Side-chain edits to a nanobody against a bacterial pyrimidine/purine nucleoside phosphorylase

The nanobody covered a patch of β-strands on the target, a bacterial pyrimidine/purine nucleoside phosphorylase, along with adjoining loops and the end of the chain. This surface mixed hydrophobic, polar and charged side chains. All structures, and all gains, losses and ties in binding, were computed rather than measured.

Target sequence: MLTSNEYFDGNVKSIGFATHEPGAESASVGVMAPGEYTFTTGKAEEMSVISGRLRVLLPNTSAWQDFGPDAQFSVPGSSSFQVQVEVATAYLCRYLNI

Starting nanobody sequence: QVQLQESGGGLVQAGGSLRLSCAASGNSSDFNLMGWYRQAPGKEREFVAAIFTSGNANYADSVKGRFTISRDNAKNTVYLQMNSLKPEDTAVYYCASGAGRYWGQGTQVTVSS

A model of the two together, with the target as the first chain:
């Protein structure tokens, strides 16, 4: 079952799907338009950049970090993170069973 | 590339303790979430415990109160303190980063009665 998700007035769009992985049963693939966003988490998440670049401020950190293609970061559940996007960026988000 | 090196496994009597270590090397972005999984013969690999750079920790219900995960961010090393061990804890314990994106080779823990 595919789900269609839209955030921030259409500036972030994703397609959710089941992964059938023991450690992460669902995921989404999406694109963020240039902008600044604050995301909240329910489950812990792993974010992987496919194309583009994200500048990210992770919880309990003081420095922004850059993530380009082949890089990933994880965020605790029931938390939040901030993102700055300068070029349209494609990503994979895995929702973790931990 | 990421390499994970486990140590600290062994044979211990029921009720005993072991401390596992996992040293990680490679790109540090892969180590924001590190943890332990285990696999007993004939069973699927199961989650044991995980810890984020922030210190937030998650535990499987079967080990809560007995196991404690911790990390040294400067050394990119995670530890699993396993207390009150039971024969049911016998398994190969695998260090993981990125919730199973990268795996170590595993270290055997055997708990005898």
């Amino acid at each position: 079952m595919l789900t269609s998700n839209e955030y921030f007035d259409g500036n972030v769009k994703s397609i959710g799907f089941a992964t059938h992985e023991p450690g992460a049963e669902s995921a989404s693939v999406g694109v963020m338009a240039p902008g600044e966003y604050t995301f909240t988490t329910g489950k812990a998440e792993e974010m992987s950049v496919i194309s583009g670049r994200l500048r990210v401020l992770l919880p309990n950190t003081s420095a922004w970090q850059d993530f380009g293609p082949d890089a990933q970061f994880s965020v605790p559940g029931s938390s939040s993170f901030q993102v700055q996007v300068e070029v349209a960026t494609a990503y994979l988000c895995r929702y973790l069973n931990i | 590339q990421v390499q994970l090196q486990e140590s600290g496994g062994g044979l211990v009597q029921a009720g005993g303790s072991l401390r596992l270590s996992c040293a990680a090397s490679g790109n540090s972005s892969d180590f924001n979430l590190m943890g332990w999984y285990r696999q007993a013969p004939g069973k699927e690999r199961e989650f044991v415990a995980a810890i984020f750079t922030s210190g937030n920790a998650n535990y499987a219900d079967s080990v809560k109160g007995r196991f404690t995960i911790s990390r040294d961010n400067a050394k990119n090393t995670v530890y699993l303190q396993m207390n009150s061990l039971k024969p049911e804890d016998t398994a190969v314990y695998y260090c993981a980063s990125g919730a199973g994106r990268y795996w170590g080779q595993g270290t055997q823990v055997t708990v005898s009665s």

Residues were numbered sequentially along each chain, not by an antibody scheme. In the starting model, the binder's CDR1 lay against target Phe67, Gln72 and Ser74, its CDR2 against Asn60, Ser74 to Pro76 and Ile98, and its CDR3 against Glu46, Gln72 and Leu96. Each mutant was compared with the parent sequence, meaning the best design up to that point.

After Arg101Trp in CDR3, the predicted affinity for the target was far lower. The arginine had formed a salt bridge with target Glu46 and rested against Gln72, despite the like charge of target Arg94 nearby. The mutant could not be placed reliably on the target. A rigid, neutral indole cannot form that salt bridge and may have been too bulky for the site.

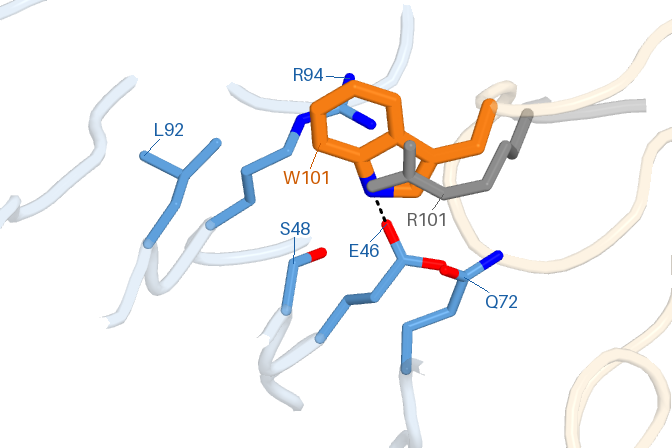
Arg101Trp near target Glu46, Gln72 and Arg94, with the old side chain in gray, the new one in orange and target residues in blue. Dashes in these pictures mark polar contacts in a single prediction; the text follows the consensus of the predictions, so the two can differ.

The expected effect of Asp30Ser with Asn32Thr, both in CDR1, was stronger binding. Ser30 gave up the aspartate's hydrogen bond to target Gln72 and found no lasting partner. Thr32 kept the asparagine's hydrogen bond to the backbone of target Ser74, but packed against Leu58 and Phe73 instead of Ser74. Threonine offers both a hydroxyl and a methyl group, which plausibly suited an exposed backbone beside hydrophobic residues, although the edits were not tested separately. In CDR2, Phe52 also gained contact with target Ala44, while Ser54 stopped packing against target Asn60. This mutant became the parent sequence.

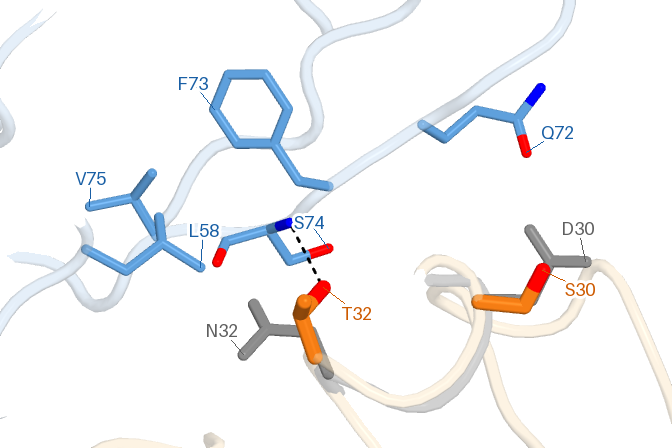
Asn32Thr and Asp30Ser near target Leu58, Gln72, Phe73 and Ser74.

The mutant carrying Thr32Leu and Leu33Ile in CDR1 was predicted to be a much weaker binder than the parent sequence. No dependable model of the complex emerged. In the parent, Thr32 had combined packing with its bond to the target backbone, and Leu33 had lain against target Ser74 and Ile98. Leucine at position 32 has no side-chain group for hydrogen bonding, a possible cause, but this mutant alone could not apportion the loss.

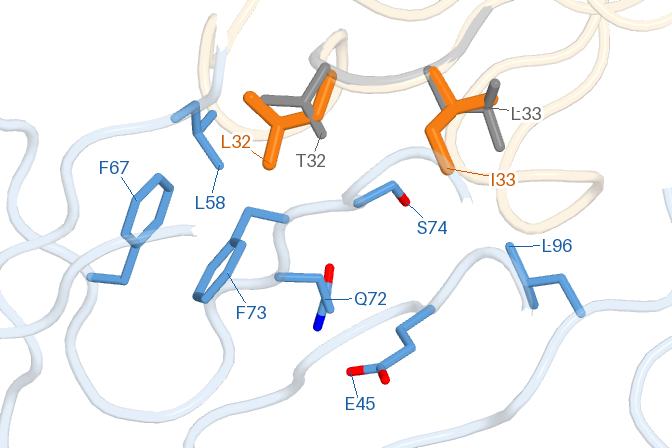
Thr32Leu and Leu33Ile, laid onto the parent's pose, near target Leu58, Phe73 and Ser74.

After Gly98Glu in CDR3, the computed affinity was lower. The glycine had only grazed target Glu46. The glutamate made a hydrogen bond to target Ser74 but brought its negative charge close to Glu46, and binder Phe52 lost contact with target Ala44. Repulsion between the carboxylates probably outweighed the new bond.

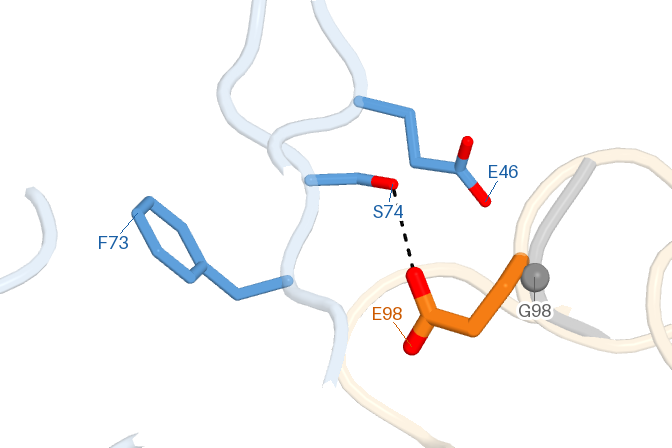
Gly98Glu near target Glu46, Phe73 and Ser74.

The expected effect of Thr32Tyr in CDR1 was weaker binding. The tyrosine still packed against target Leu58 and Phe73, reached Phe67 and hydrogen-bonded to Gln65, but the bond to the Ser74 backbone was gone. Elsewhere, binder Tyr37, Ala50 and Gly98 gained contacts with target Gly23, Ile98 and Arg94, respectively. Binder Ser29 left target Phe67, Phe52 left target Ala44, and Asn58 lost its hydrogen bond to the backbone of target Ile98. The ring seemed to have shifted the binder, trading away two bonds to the target backbone for less useful contacts.

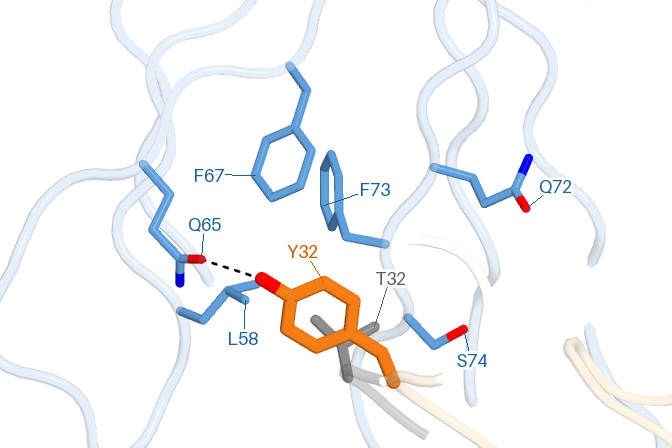
Thr32Tyr near target Leu58, Gln65, Phe67, Phe73 and Ser74.

The Phe52Arg mutant, altered in CDR2, was predicted to bind far more weakly than the parent sequence. The phenyl ring had sat against target Ala44, Ser74, Val75, Pro76 and Ile98, whereas arginine left the binding pose uncertain. A flexible, charged side chain was presumably a poor match for this largely nonpolar patch.

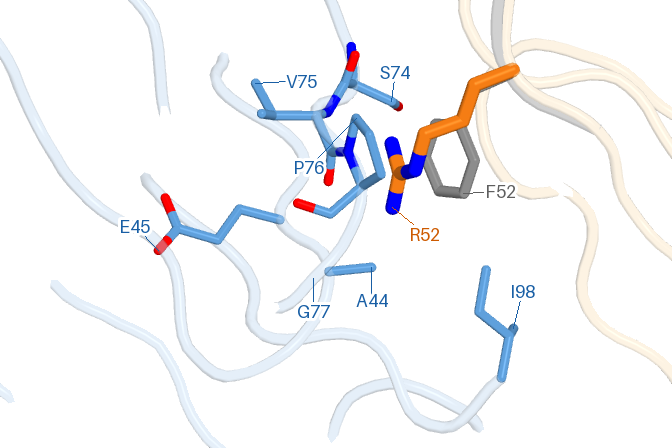
Phe52Arg, laid onto the parent's pose, near target Ala44, Val75, Pro76 and Ile98.

After Ser54Asp in CDR2 and Arg101Thr in CDR3, the predicted affinity was lower. Ser54 had packed against target Pro59 and bonded to Asn60 through its backbone; the aspartate retained only a hydrogen bond to Asn60. Thr101 hydrogen-bonded to target Glu46, replacing the arginine's salt bridge there, its hydrogen bond to Ser48 and its packing against Gln72. Binder Tyr37 and Ala99 gained contacts, but Thr32, Phe52 and Asn56 each lost one. A short, neutral side chain probably could not stand in for arginine, though either edit may have contributed.

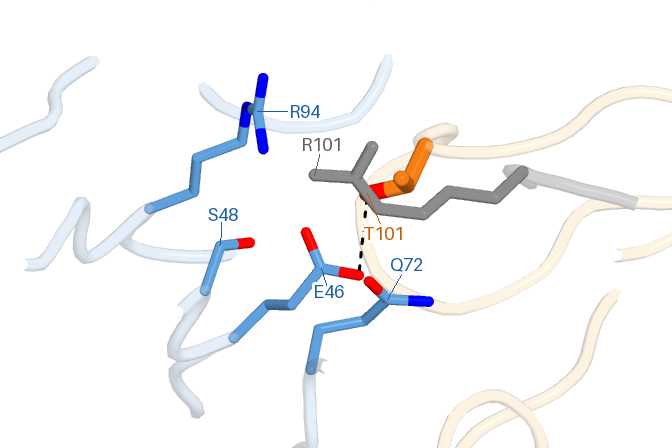
Arg101Thr near target Glu46, Ser48, Gln72 and Arg94.

The expected effect of Gly100Asn in CDR3 was neither stronger nor weaker binding. Neither residue made persistent contact with the target, which probably explained the tolerance. Neighboring Ala99 gained contact with target Glu46 to no evident benefit, and the parent sequence was kept.

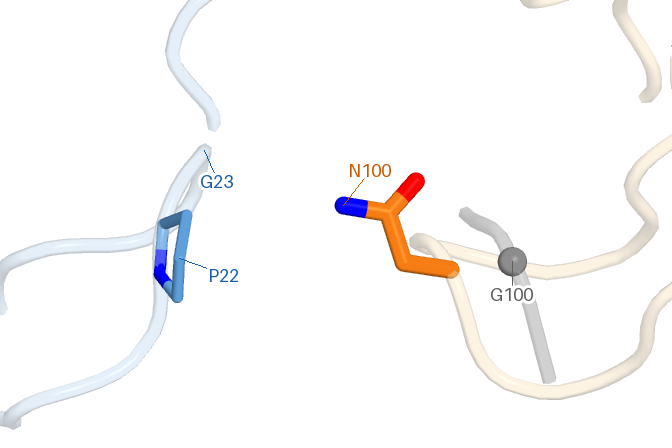
Gly100Asn with target Pro22 and Gly23.

The mutant combining Ser29Arg in CDR1 with Ala99Gly in CDR3 was a weaker predicted binder than the parent sequence. Arg29 preserved the serine's packing against target Phe67 and added a hydrogen bond to the backbone of Asp66. Gly99, lacking the methyl group that had rested on target Leu96, only brushed Glu46, Arg94 and Leu96. Binder Phe52 also lost target Ala44. Reduced packing may have outweighed the added bond, but neither edit was isolated.

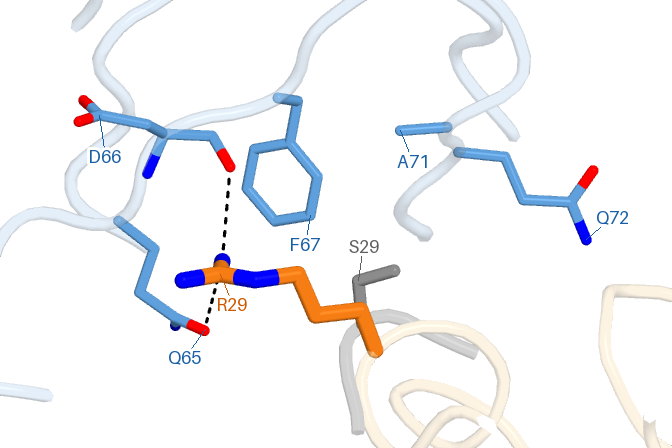
Ser29Arg near target Asp66 and Phe67.

After Leu33Ile alone in CDR1, the computed affinity was about the same. Isoleucine kept the leucine's contact with target Ser74 but not with Ile98, suggesting that the latter mattered little. This tolerance pointed to Thr32Leu as the likelier source of the earlier double mutant's loss. The parent sequence retained Leu33.

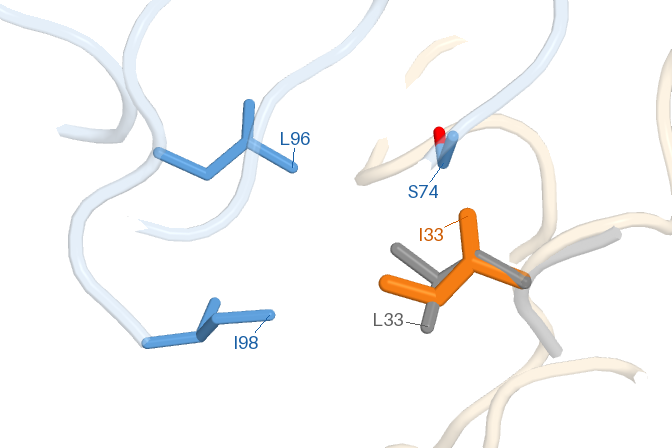
Leu33Ile near target Ser74, Leu96 and Ile98.

The expected effect of Phe52Asn in CDR2 was much weaker binding. Where the ring had spanned target Ala44, Ser74 to Pro76 and Ile98, asparagine offered only a small polar amide, and the model settled on no trustworthy arrangement. Its lack of nonpolar surface was a plausible cause.

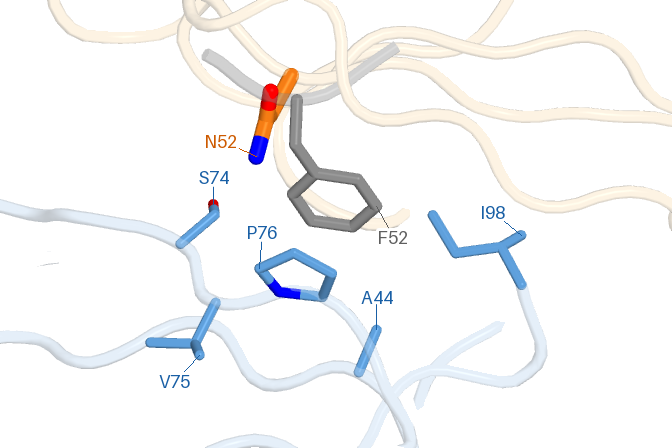
Phe52Asn near target Ala44, Ser74, Val75, Pro76 and Ile98.

The Phe52Met mutant was predicted to be a far weaker binder than the parent sequence. It too lacked a well-defined pose, although methionine is hydrophobic and fairly large. The patch around target Val75 and Pro76 therefore seemed to need the flat, rigid shape of the ring as well as its hydrophobicity.

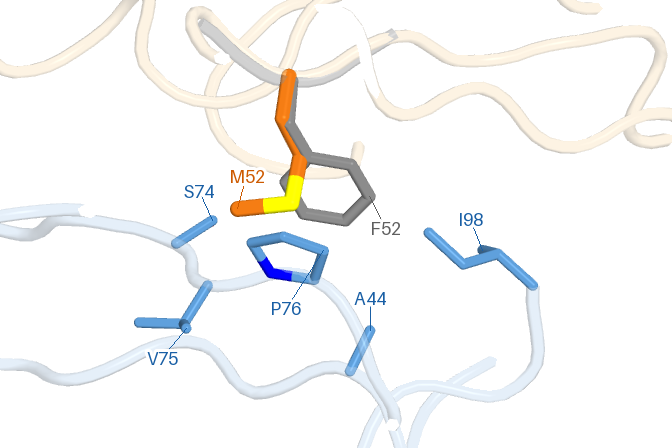
Phe52Met, laid onto the parent's pose, near target Ala44, Val75, Pro76 and Ile98.

After Phe52Leu in CDR2 and Gly98Asn in CDR3, the predicted affinity was much lower. The complex could not be modelled with confidence. Leucine lacked the flat face that Phe52 had presented to the target, and asparagine added bulk where glycine had just reached target Glu46. The other substitutions at position 52 made loss of the ring a plausible cause, without clearing Gly98Asn.

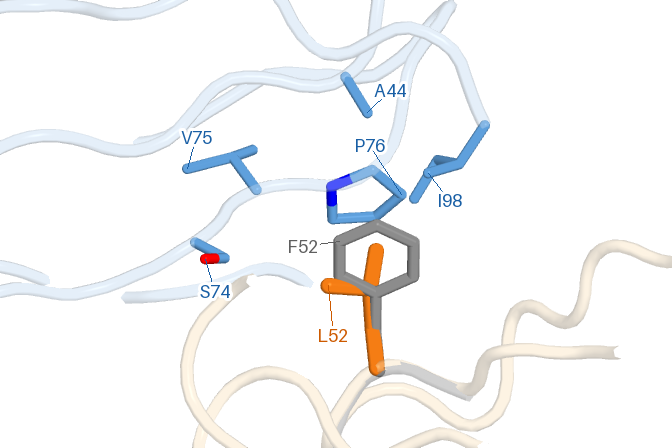
Phe52Leu, laid onto the parent's pose, near target Ala44, Val75, Pro76 and Ile98.

The expected effect of Ala99Glu in CDR3 was weaker binding. Both side chains packed against target Leu96, so the contacts did not explain the decline. One possibility was the cost of holding a carboxylate against a hydrophobic residue without a salt bridge.

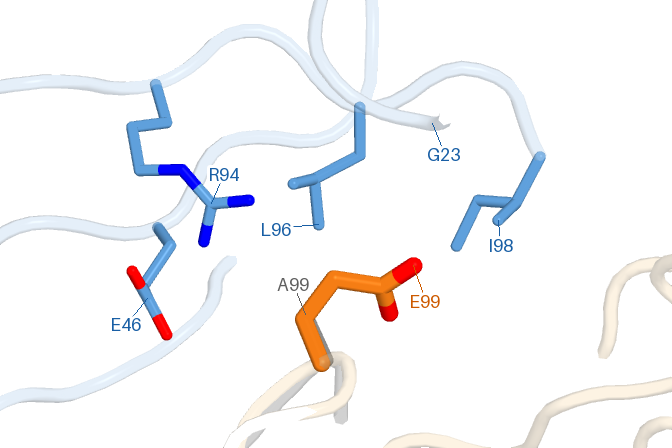
Ala99Glu near target Glu46, Arg94 and Leu96.

The Phe52Tyr mutant was predicted to bind much more weakly than the parent sequence. Although the aromatic ring was preserved, no reliable pose was found. The added hydroxyl may have lacked room or a bonding partner among target Ala44, Val75, Pro76 and Ile98, implying a close fit to phenylalanine itself.

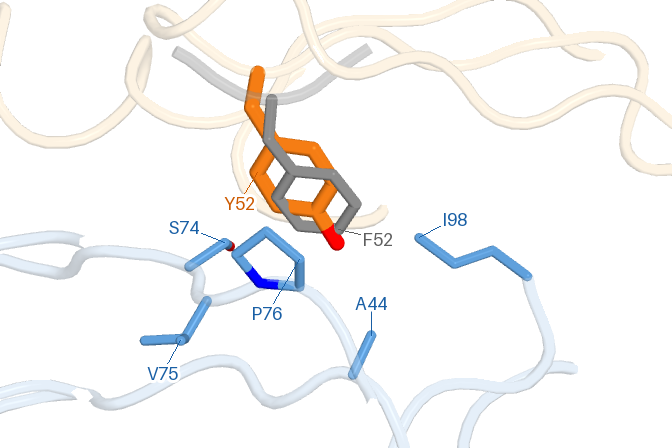
Phe52Tyr near target Ala44, Ser74, Val75, Pro76 and Ile98.

After Ser54Arg in CDR2 and Gly98Ser in CDR3, the computed affinity was far lower. Ser54 had fitted against target Pro59 and Asn60, and Gly98 had skimmed target Glu46, but the mutant's position on the target was unresolved. Both edits enlarged small residues, so crowding at either site was possible.

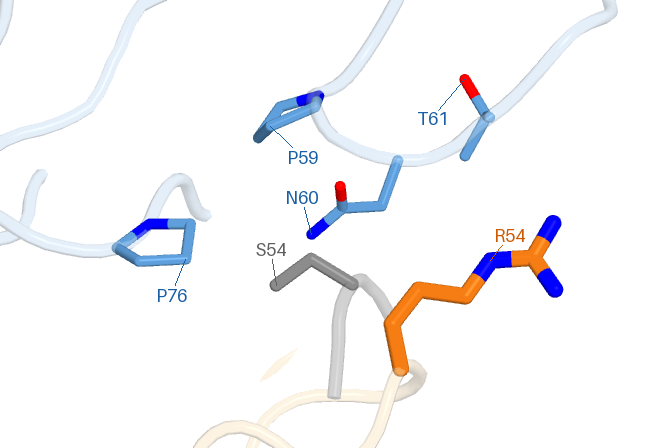
Ser54Arg, near target Pro59, Asn60 and Thr61.

The expected effect of Thr53Val in CDR2 was stronger binding. The threonine had lightly touched target Thr61, and the valine lightly touched both Thr61 and Leu58. Exchanging a hydroxyl for a methyl group may have suited the neighborhood of that leucine, though such marginal contacts explained the gain only weakly. The edit was kept.

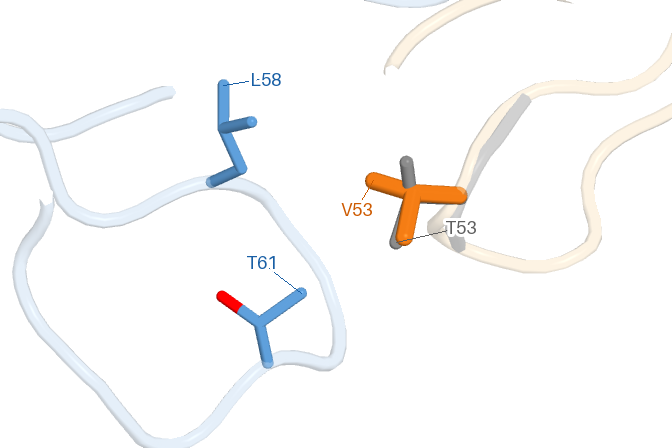
Thr53Val near target Leu58 and Thr61.

The best design overall carried Asp30Ser, Asn32Thr and Thr53Val. It was predicted to bind far better than the starting nanobody, and its interface was modelled with moderate confidence.

Final nanobody sequence: QVQLQESGGGLVQAGGSLRLSCAASGNSSSFTLMGWYRQAPGKEREFVAAIFVSGNANYADSVKGRFTISRDNAKNTVYLQMNSLKPEDTAVYYCASGAGRYWGQGTQVTVSS

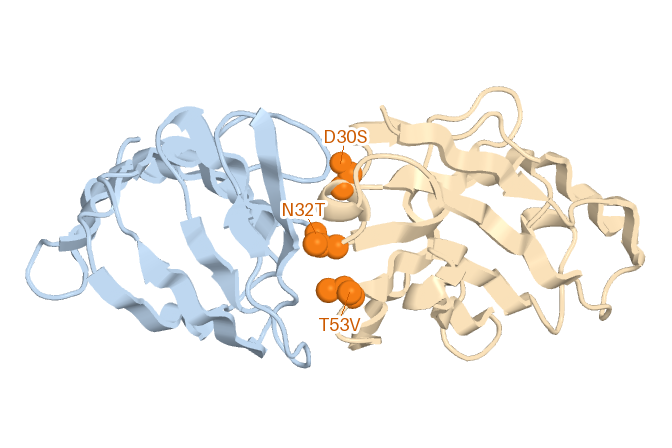
The final complex, with the target in pale blue, the binder in pale orange and the side chains of Ser30, Thr32 and Val53 as orange spheres.

The predictions favored a binder with phenylalanine at position 52, covering target Ala44, Ser74 to Pro76 and Ile98, and arginine at 101, paired with target Glu46. At position 32 they favored threonine, small enough to bond to the target's Ser74 backbone while packing against Leu58 and Phe73. Nonpolar valine was preferred to threonine at 53, and the small Ser54, Gly98 and Ala99 were best left in place. Binder Ser29, Phe47, Asn56 and Asn58 supplied supporting contacts, while position 33 tolerated isoleucine and position 100 asparagine. The predictions argued against replacing Phe52, even with tyrosine, against giving up the Arg101 salt bridge, against leucine or tyrosine at 32, and against glutamate at 98 or 99.